Researcher: A tryptophan in a loop stands out at this site on the YprB ribonuclease H-like domain-containing protein from a Dehalococcoidia bacterium. The target sequence is: MKKEIFFDLETQRWSTEVEGGWNNIRGFGLSIAVSWDKGHGFRDWSESKVQELIKELAQFDTIIGFNLLKFDYEVLSGYADDVHMLLDGKTFDIFIDVKDRLPHDVKWPSLEEISSPTLGIEKLGTGYEAVSWFQEGKIKEVINYCRQDVELTREIYEYGREHGLIYYCPTRGVRIEVKVDWK

The starting design, a 66-residue minibinder, is: GNYPMENPLSALDFLFNMQDEVEKKYPDGPRGEKLRKVVKAFAKEIAERFKDDPEVIEKLKEKGLL

Here is the predicted structure of the unmutated complex.
């Protein structure tokens, strides 16, 4: 029996507030992370708990998320040197998997562009709002947003496993059926 | 959080959606003013990252972000 955990995080800063910008994602800072697994349900992780979070993620057989390899683990790497070594090999990154199945001239997906056509769920808010809420001290809003993204990630994953496909809308009026082999 | 930093089509889509949403949700007030500055800062970052792609530069100008 494989133990799966779903994971997402929000940052303290936008790239525009960090020296080096996109070349220094480690400087973005952890705002709130959220995980979900069958045994614990939702769990919230503040910056002060980041070492515990990394250790907990490493205990699972599979970590599922969206753009974890290039973004979330880089954010966590601002706090520890071994994040990629511990986590990369057990990560199922929906962003990478879907992107690699698309024609090279199709823009890369956001979570919302998959969740909306696949699940029929309209999004509220965006990642840039979560940074703004954190900077204003509105921590409950950050947690709620991050939990929604974890829930959407899990539902997309389960839909793709059950149906062998998900849907992607790169722009208005275009709907792509993406065949997947998620087990 | 995901940030579409490596693909110019994804970067522009993120930026233009942010611009539109900020105009709808925060047309006035201090949060809107802050977020419009952030939109412009992202536009400069994208323009620098993709400075050799004239289509990216042209689309940014069309949206009043350059």
């Amino acid at each position: 029996m494989k133990k799966e955990i779903f994971f997402d995080l929000e940052t303290q800063r936008w790239s525009t507030e960090v020296e080096g910008g996109w070349n220094n994602i480690r400087g973005f800072g952890l705002s709130i992370a959220v995980s979900w697994d069958k045994g614990h349900g939702f769990r919230d992780w503040s910056e002060s708990k980041v070492q515990e979070l990394i250790k907990e993620l490493a205990q699972f057989d599979t970590i599922i998320g969206f753009n974890l390899l290039k973004f979330d683990y880089e954010v966590l790497s601002g706090y520890a040197d071994d994040v990629h070594m511990l986590l990369d090999g057990k990560t199922f990154d929906i962003f990478i998997d879907v992107k690699d199945r698309l024609p090279h001239d199709v823009k890369w997906p956001s979570l919302e562009e998959i969740s909306s056509p696949t699940l029929g769920i309209e999004k509220l808010g965006t990642g840039y709002e979560a940074v703004s809420w954190f900077q204003e001290g509105k921590i409950k809003e950050v947690i709620n947003y991050c939990r929604q993204d974890v829930e959407l990630t899990r539902e997309i994953y389960e839909y793709g496993r059950e149906h062998g496909l998900i849907y992607y809308c790169p722009t208005r009026g275009v709907r792509i059926e993406v065949k997947v082999d998620w087990k | 959080g995901n940030y579409p930093m490596e693909n110019p089509l994804s970067a522009l889509d993120f930026l233009f959606n942010m611009q539109d949403e900020v105009e709808k949700k925060y047309p006035d007030g201090p949060r809107g003013e802050k977020l419009r500055k952030v939109v412009k800062a992202f536009a400069k970052e994208i323009a620098e990252r993709f400075k050799d792609d004239p289509e990216v530069i042209e689309k940014l100008k069309e949206k009043g972000l350059l």

How does it sit?

Modeller: Its opening loop runs past that tryptophan, the target's W108, and past W22. Its first helix meets the target's K107 and Y128, and its second lies along W14, S15 and T16. All structures and effects on binding here are computed rather than measured, so they may be mistaken.

Researcher: Take V38I, in the binder's second helix, where valine rests against the target's W14.

Modeller: It is predicted to be neutral, so the baseline, the best design so far, keeps valine. Isoleucine meets the same ring, and its extra carbon seems to add nothing.

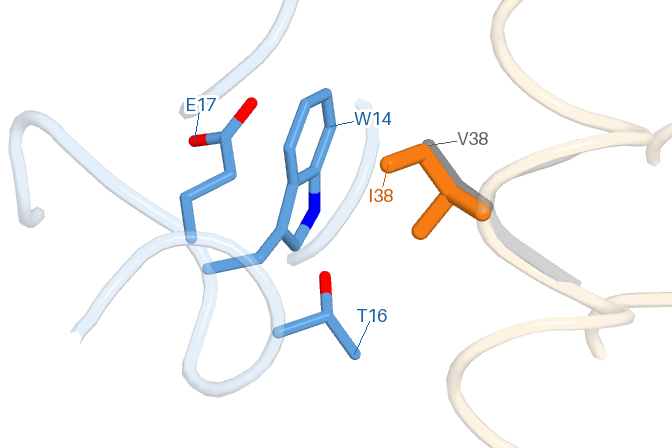
V38I near the target's W14, T16 and E17, with the old side chain gray, the new one orange and target residues blue. Throughout, dashed lines are the polar contacts of just the one model drawn; only those that persist from model to model count as bonds in the text.

Researcher: In the opening loop, M5 touches the target's W22. What does M5I do?

Modeller: That substitution is expected to help, and it enters the baseline. Isoleucine still touches W22. Being branched and less flexible than methionine, it may hold the loop more steadily against the ring.

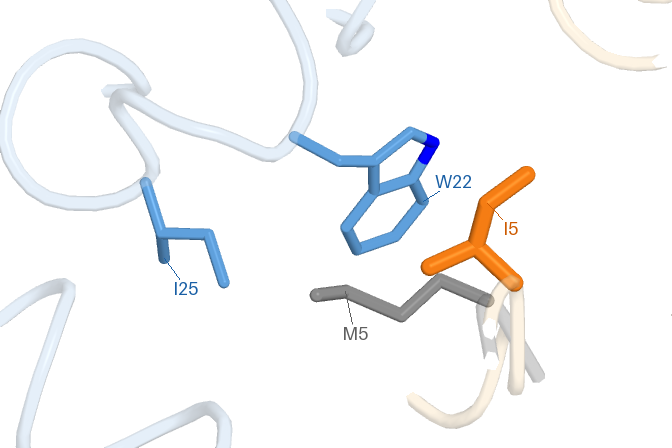
M5I beside the target's W22 and I25.

Researcher: And I5L, swapping that isoleucine on W22 for its isomer?

Modeller: The prediction is deleterious, so I5 stays. Leucine contacts the target's W108 instead of W22. Since the two side chains are the same size, shape probably decides which ring they reach.

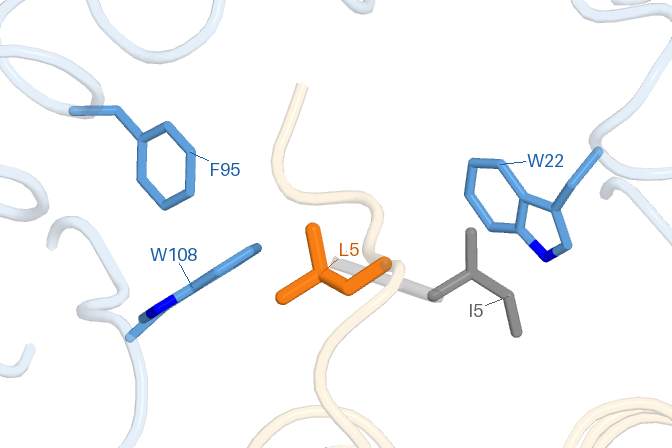
I5L with the target's W22, F95 and W108.

Researcher: E21, in the first helix, hydrogen-bonds to the target's Y128. How does E21D fare?

Modeller: It is predicted to be beneficial and is carried forward. Aspartate keeps the hydrogen bond and also lies against Y128, though it remains near the target's similarly charged E129. The shorter side chain plausibly makes a snugger fit.

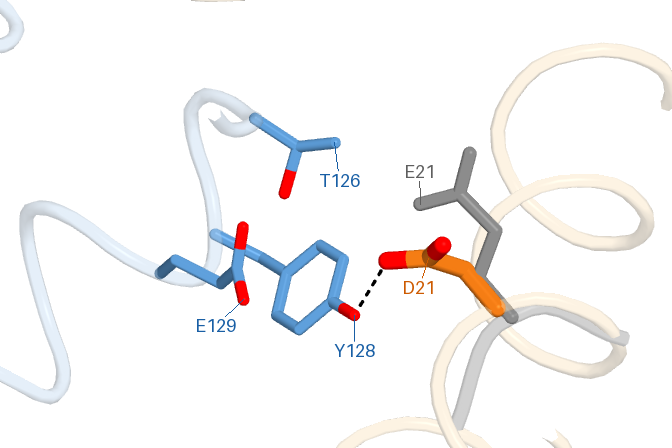
E21D near the target's T126, Y128 and E129.

Researcher: What about F42M? That second-helix phenylalanine contacts the target's W14 and T16.

Modeller: Expect a neutral result, with F42 staying in the baseline. Methionine holds W14 but not T16, which suggests that an aromatic ring is optional here.

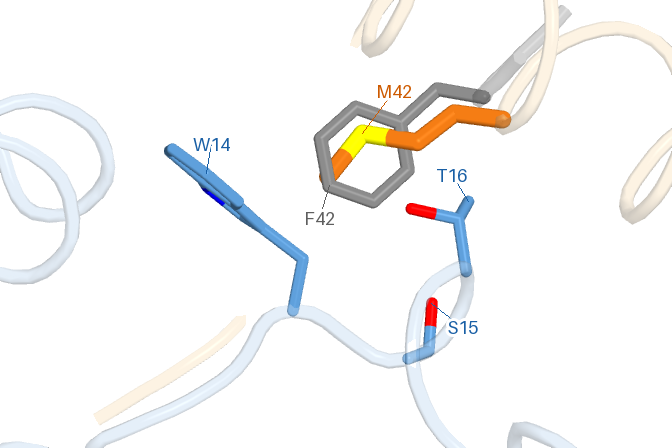
F42M alongside the target's W14, S15 and T16.

Researcher: D13, in the first helix, forms a salt bridge with the target's K107 and sits near its E113. Does D13E change anything?

Modeller: It is expected to hurt and is dropped. Glutamate has the same partners, so the local contacts don't explain it. Elsewhere, the binder's Y3 loses a hydrogen bond to the target's W22, which may contribute.

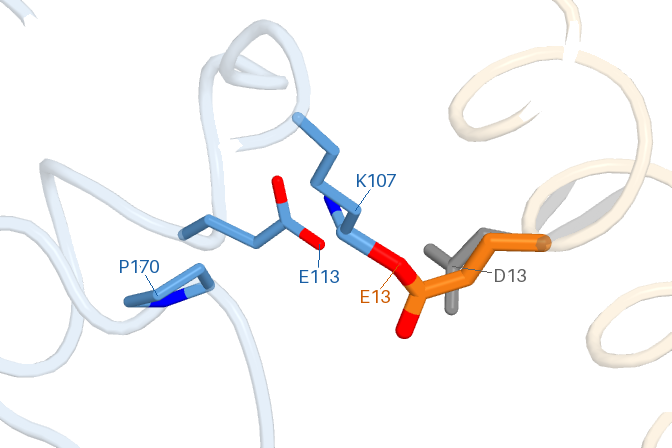
D13E with the target's K107, E113 and P170.

Researcher: Consider D21P, replacing the aspartate that touches and hydrogen-bonds to the target's Y128.

Modeller: This is predicted to be strongly deleterious, and D21 remains. The binder can no longer be placed reliably on the target. Proline cannot make that side-chain bond and lacks the backbone NH a helix needs, so it probably distorts the first helix too.

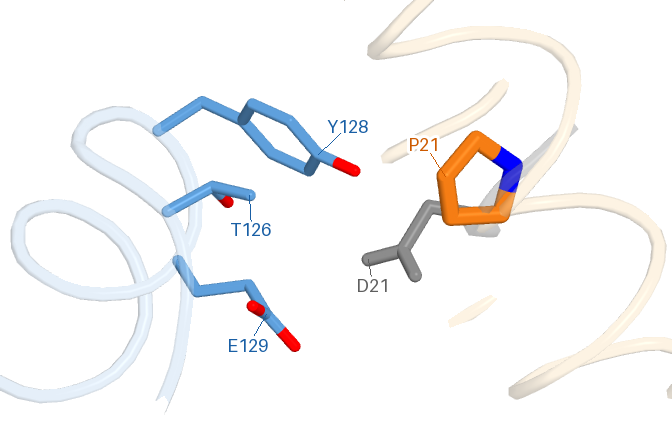
D21P with the target's T126, Y128 and E129.

Researcher: The opening loop's P4 nestles against the target's F95 and W108. What happens with P4I?

Modeller: It comes out neutral in the prediction, and proline is retained. Isoleucine reaches both rings, so either nonpolar side chain appears to serve.

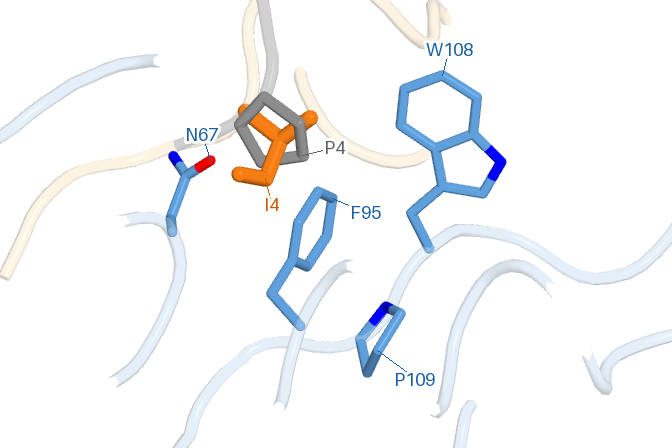
P4I among the target's N67, F95, W108 and P109.

Researcher: E45, in the second helix, hydrogen-bonds to the target's S15 and W22 and touches S15 and T16. How about E45T?

Modeller: That is expected to hurt badly, so glutamate stays. Threonine makes no lasting contact, probably because it is too short. The binder's K34 gains a salt bridge to the target's E17, but Y3 loses its bond to W22 and P4 leaves W108, suggesting a wider shift.

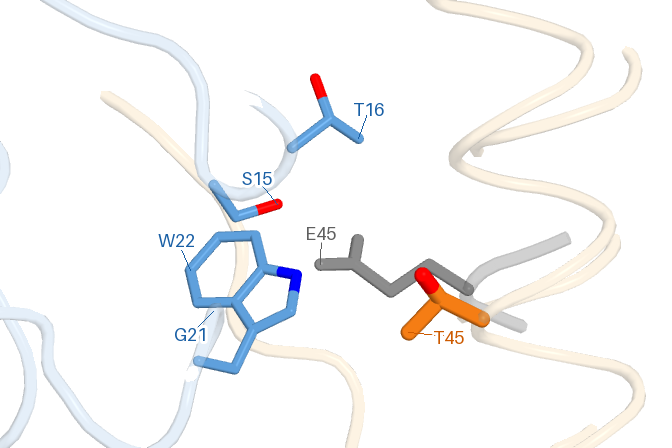
E45T near the target's S15, T16, G21 and W22.

Researcher: What of N7D/F42M together? The loop's N7 touches the target's W108, and F42 touches W14 and T16.

Modeller: The pair is predicted to be beneficial, and both join the baseline. D7 stays against W108 and adds a hydrogen bond to its backbone, while M42 meets both W14 and T16. The binder's K34 loses contact with W14, and E45 its bond to W22. F42M alone is predicted to be neutral, so D7's new bond is the likelier cause, though the two could act jointly.

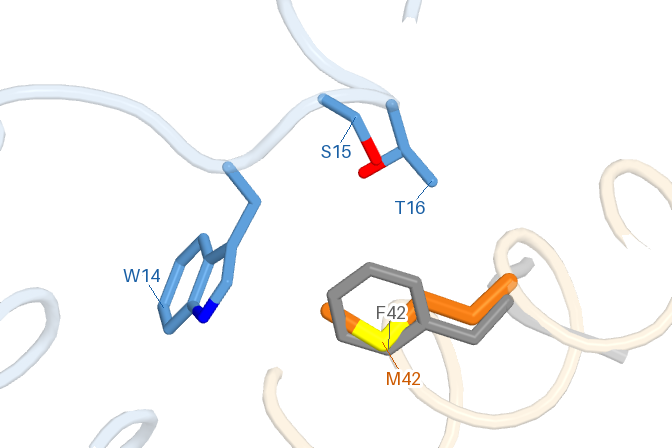
F42M, from the N7D/F42M design, with the target's W14, S15 and T16.

Researcher: At the binder's tip, G1 hydrogen-bonds through its backbone to the target's D8. What does G1R bring?

Modeller: Its predicted effect is neutral, leaving glycine in place. Arginine forms a salt bridge with D8 and a hydrogen bond to the backbone of the target's F66. Pinning down a flexible chain end may cost as much as those contacts return.

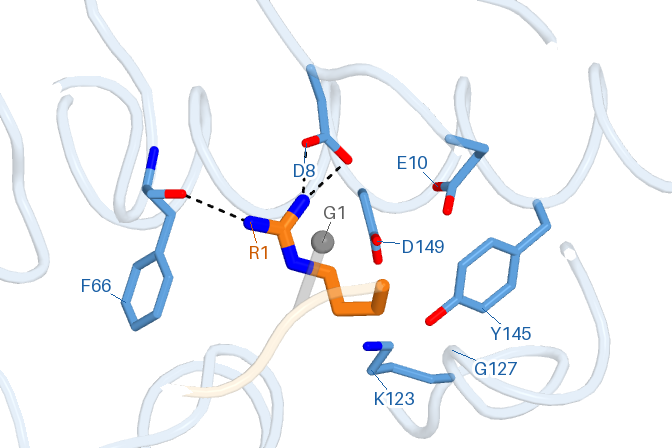
G1R amid the target's D8, E10, F66, K123, G127, Y145 and D149.

Researcher: D7 touches the target's W108 and bonds to its backbone. And with D7M?

Modeller: The design is expected to be hurt, so D7 is kept. Methionine lies against the target's K107 and W108, and the binder's Y26 gains contact with E129, but the backbone bond is gone. That polar link seems worth more than extra nonpolar contact.

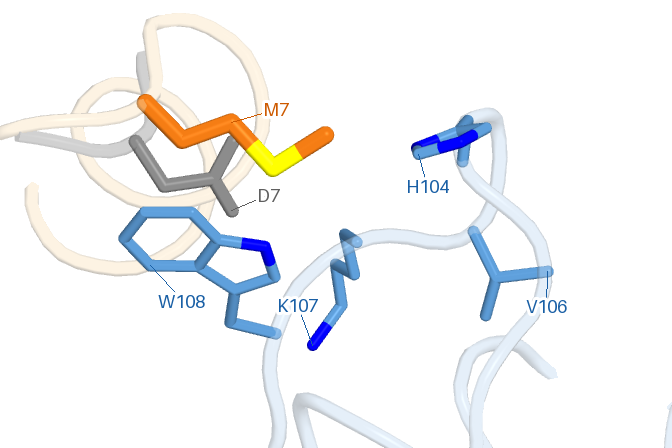
D7M near the target's H104, V106, K107 and W108.

Researcher: E45 now touches the target's S15 and T16, bonding to the S15 side chain and the T16 backbone. How does E45R compare?

Modeller: It is predicted to be highly deleterious and is set aside. Arginine touches T16 and bonds to the S15 backbone, but loses both of glutamate's bonds, and new contacts from the binder's Y26 and K34 don't compensate. Arginine is longer and only donates hydrogen bonds, which probably suits this spot poorly.

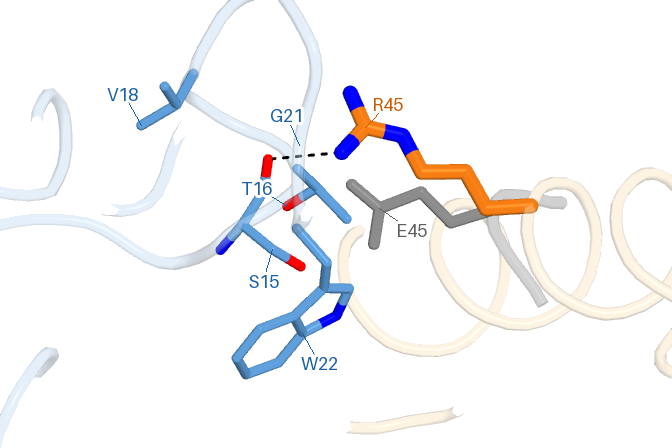
E45R with the target's S15, T16, V18, G21 and W22.

Researcher: And E45Q, against those same glutamate bonds to S15 and T16?

Modeller: Here the prediction is neutral, and the baseline keeps E45. Glutamine touches both residues and bonds to the side chain and backbone of S15. Reach and an accepting oxygen apparently matter more than negative charge.

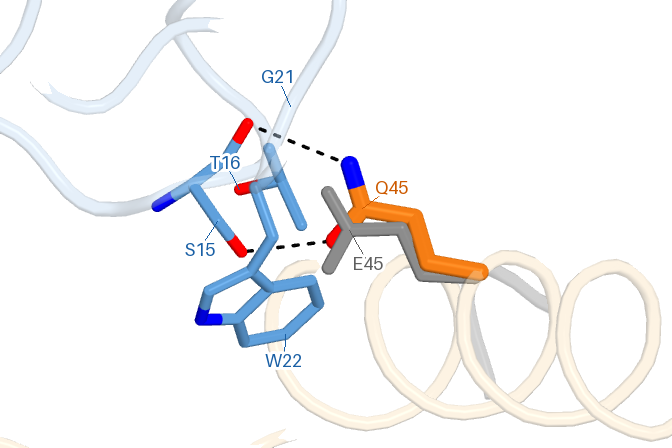
E45Q beside the target's S15, T16, G21 and W22.

Researcher: In the opening loop, E6 rests on the target's W108. What is the effect of E6D?

Modeller: It is expected neither to help nor to hurt, and is not adopted. Aspartate still meets W108, and the binder's K34 regains W14. Either length of acid seems acceptable.

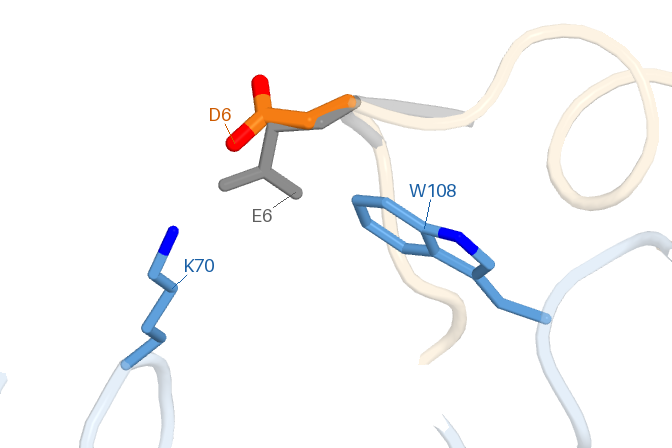
E6D with the target's K70 and W108.

Researcher: S10, in the first helix, hydrogen-bonds to the backbone of the target's W108. How does S10I do?

Modeller: It is expected to hurt a great deal, so serine stays. Isoleucine touches the target's W108 and P109 but cannot make that bond. The binder's P4 also loses W108, D13 loses its close contact with K107, and E45 its bond to T16. The added bulk may push the binder out of position.

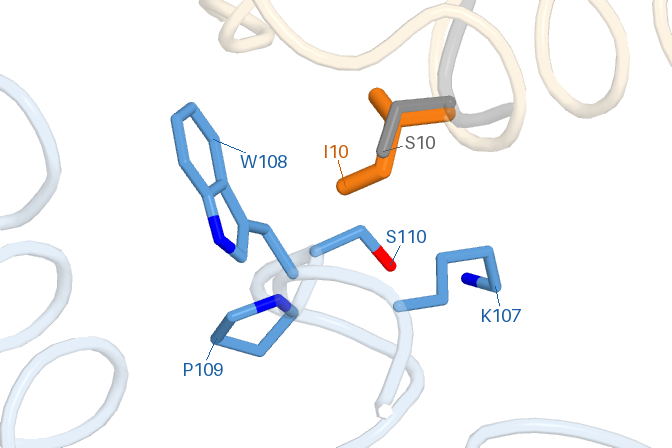
S10I near the target's K107, W108, P109 and S110.

Researcher: What about E45D, shortening the glutamate that bonds to the target's S15 and T16?

Modeller: That is predicted to be severely deleterious, and E45 remains. Aspartate only grazes the target's W22, and the binder's M42 loses T16, although K34 gains a salt bridge to E17. Like threonine, it seems too short, despite having glutamate's charge.

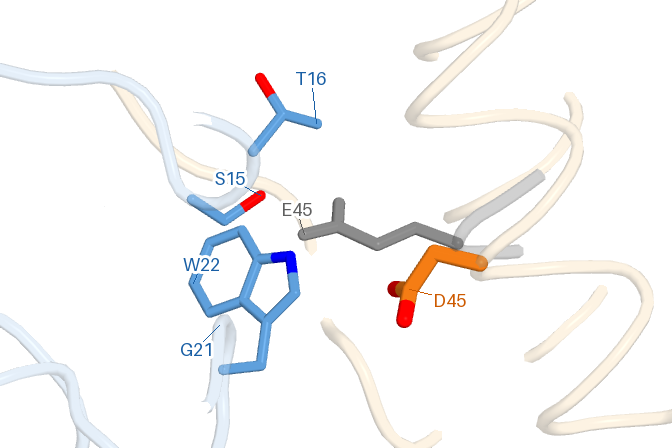
E45D with the target's S15, T16, G21 and W22.

Researcher: Which design is best overall?

Modeller: The one carrying M5I/N7D/E21D/F42M, which is predicted to be far better than the start and has a confidently modelled interface. Its sequence is: GNYPIEDPLSALDFLFNMQDDVEKKYPDGPRGEKLRKVVKAMAKEIAERFKDDPEVIEKLKEKGLL

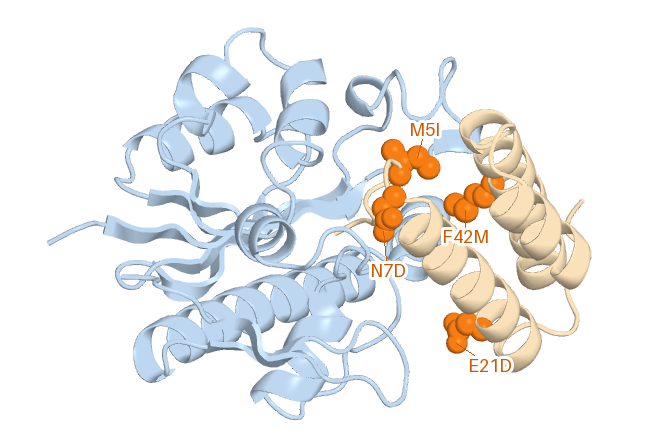
The final complex, with the target pale blue, the binder pale orange and side chains that differ from the start as orange spheres.

Researcher: So what does this target want from a binder?

Modeller: The predictions favor hydrogen bonds made by side chains of fitting length. Aspartate at binder position 7 and serine at 10 bond to the target's W108 backbone, aspartate at 21 meets Y128, and glutamate or glutamine at 45 reaches S15 and T16. Near the target's K107, position 13 does better with aspartate than glutamate.

They also favor nonpolar side chains on the target's rings: isoleucine at 5 for W22, proline or isoleucine at 4 for F95 and W108, and, for W14, valine or isoleucine at 38 and methionine or phenylalanine at 42. Positions 1 and 6 tolerate the alternatives tried. The predictions argue against leucine at 5, proline at 21, a short side chain or arginine at 45, and trading the backbone bonds from 7 or 10 for hydrophobic bulk.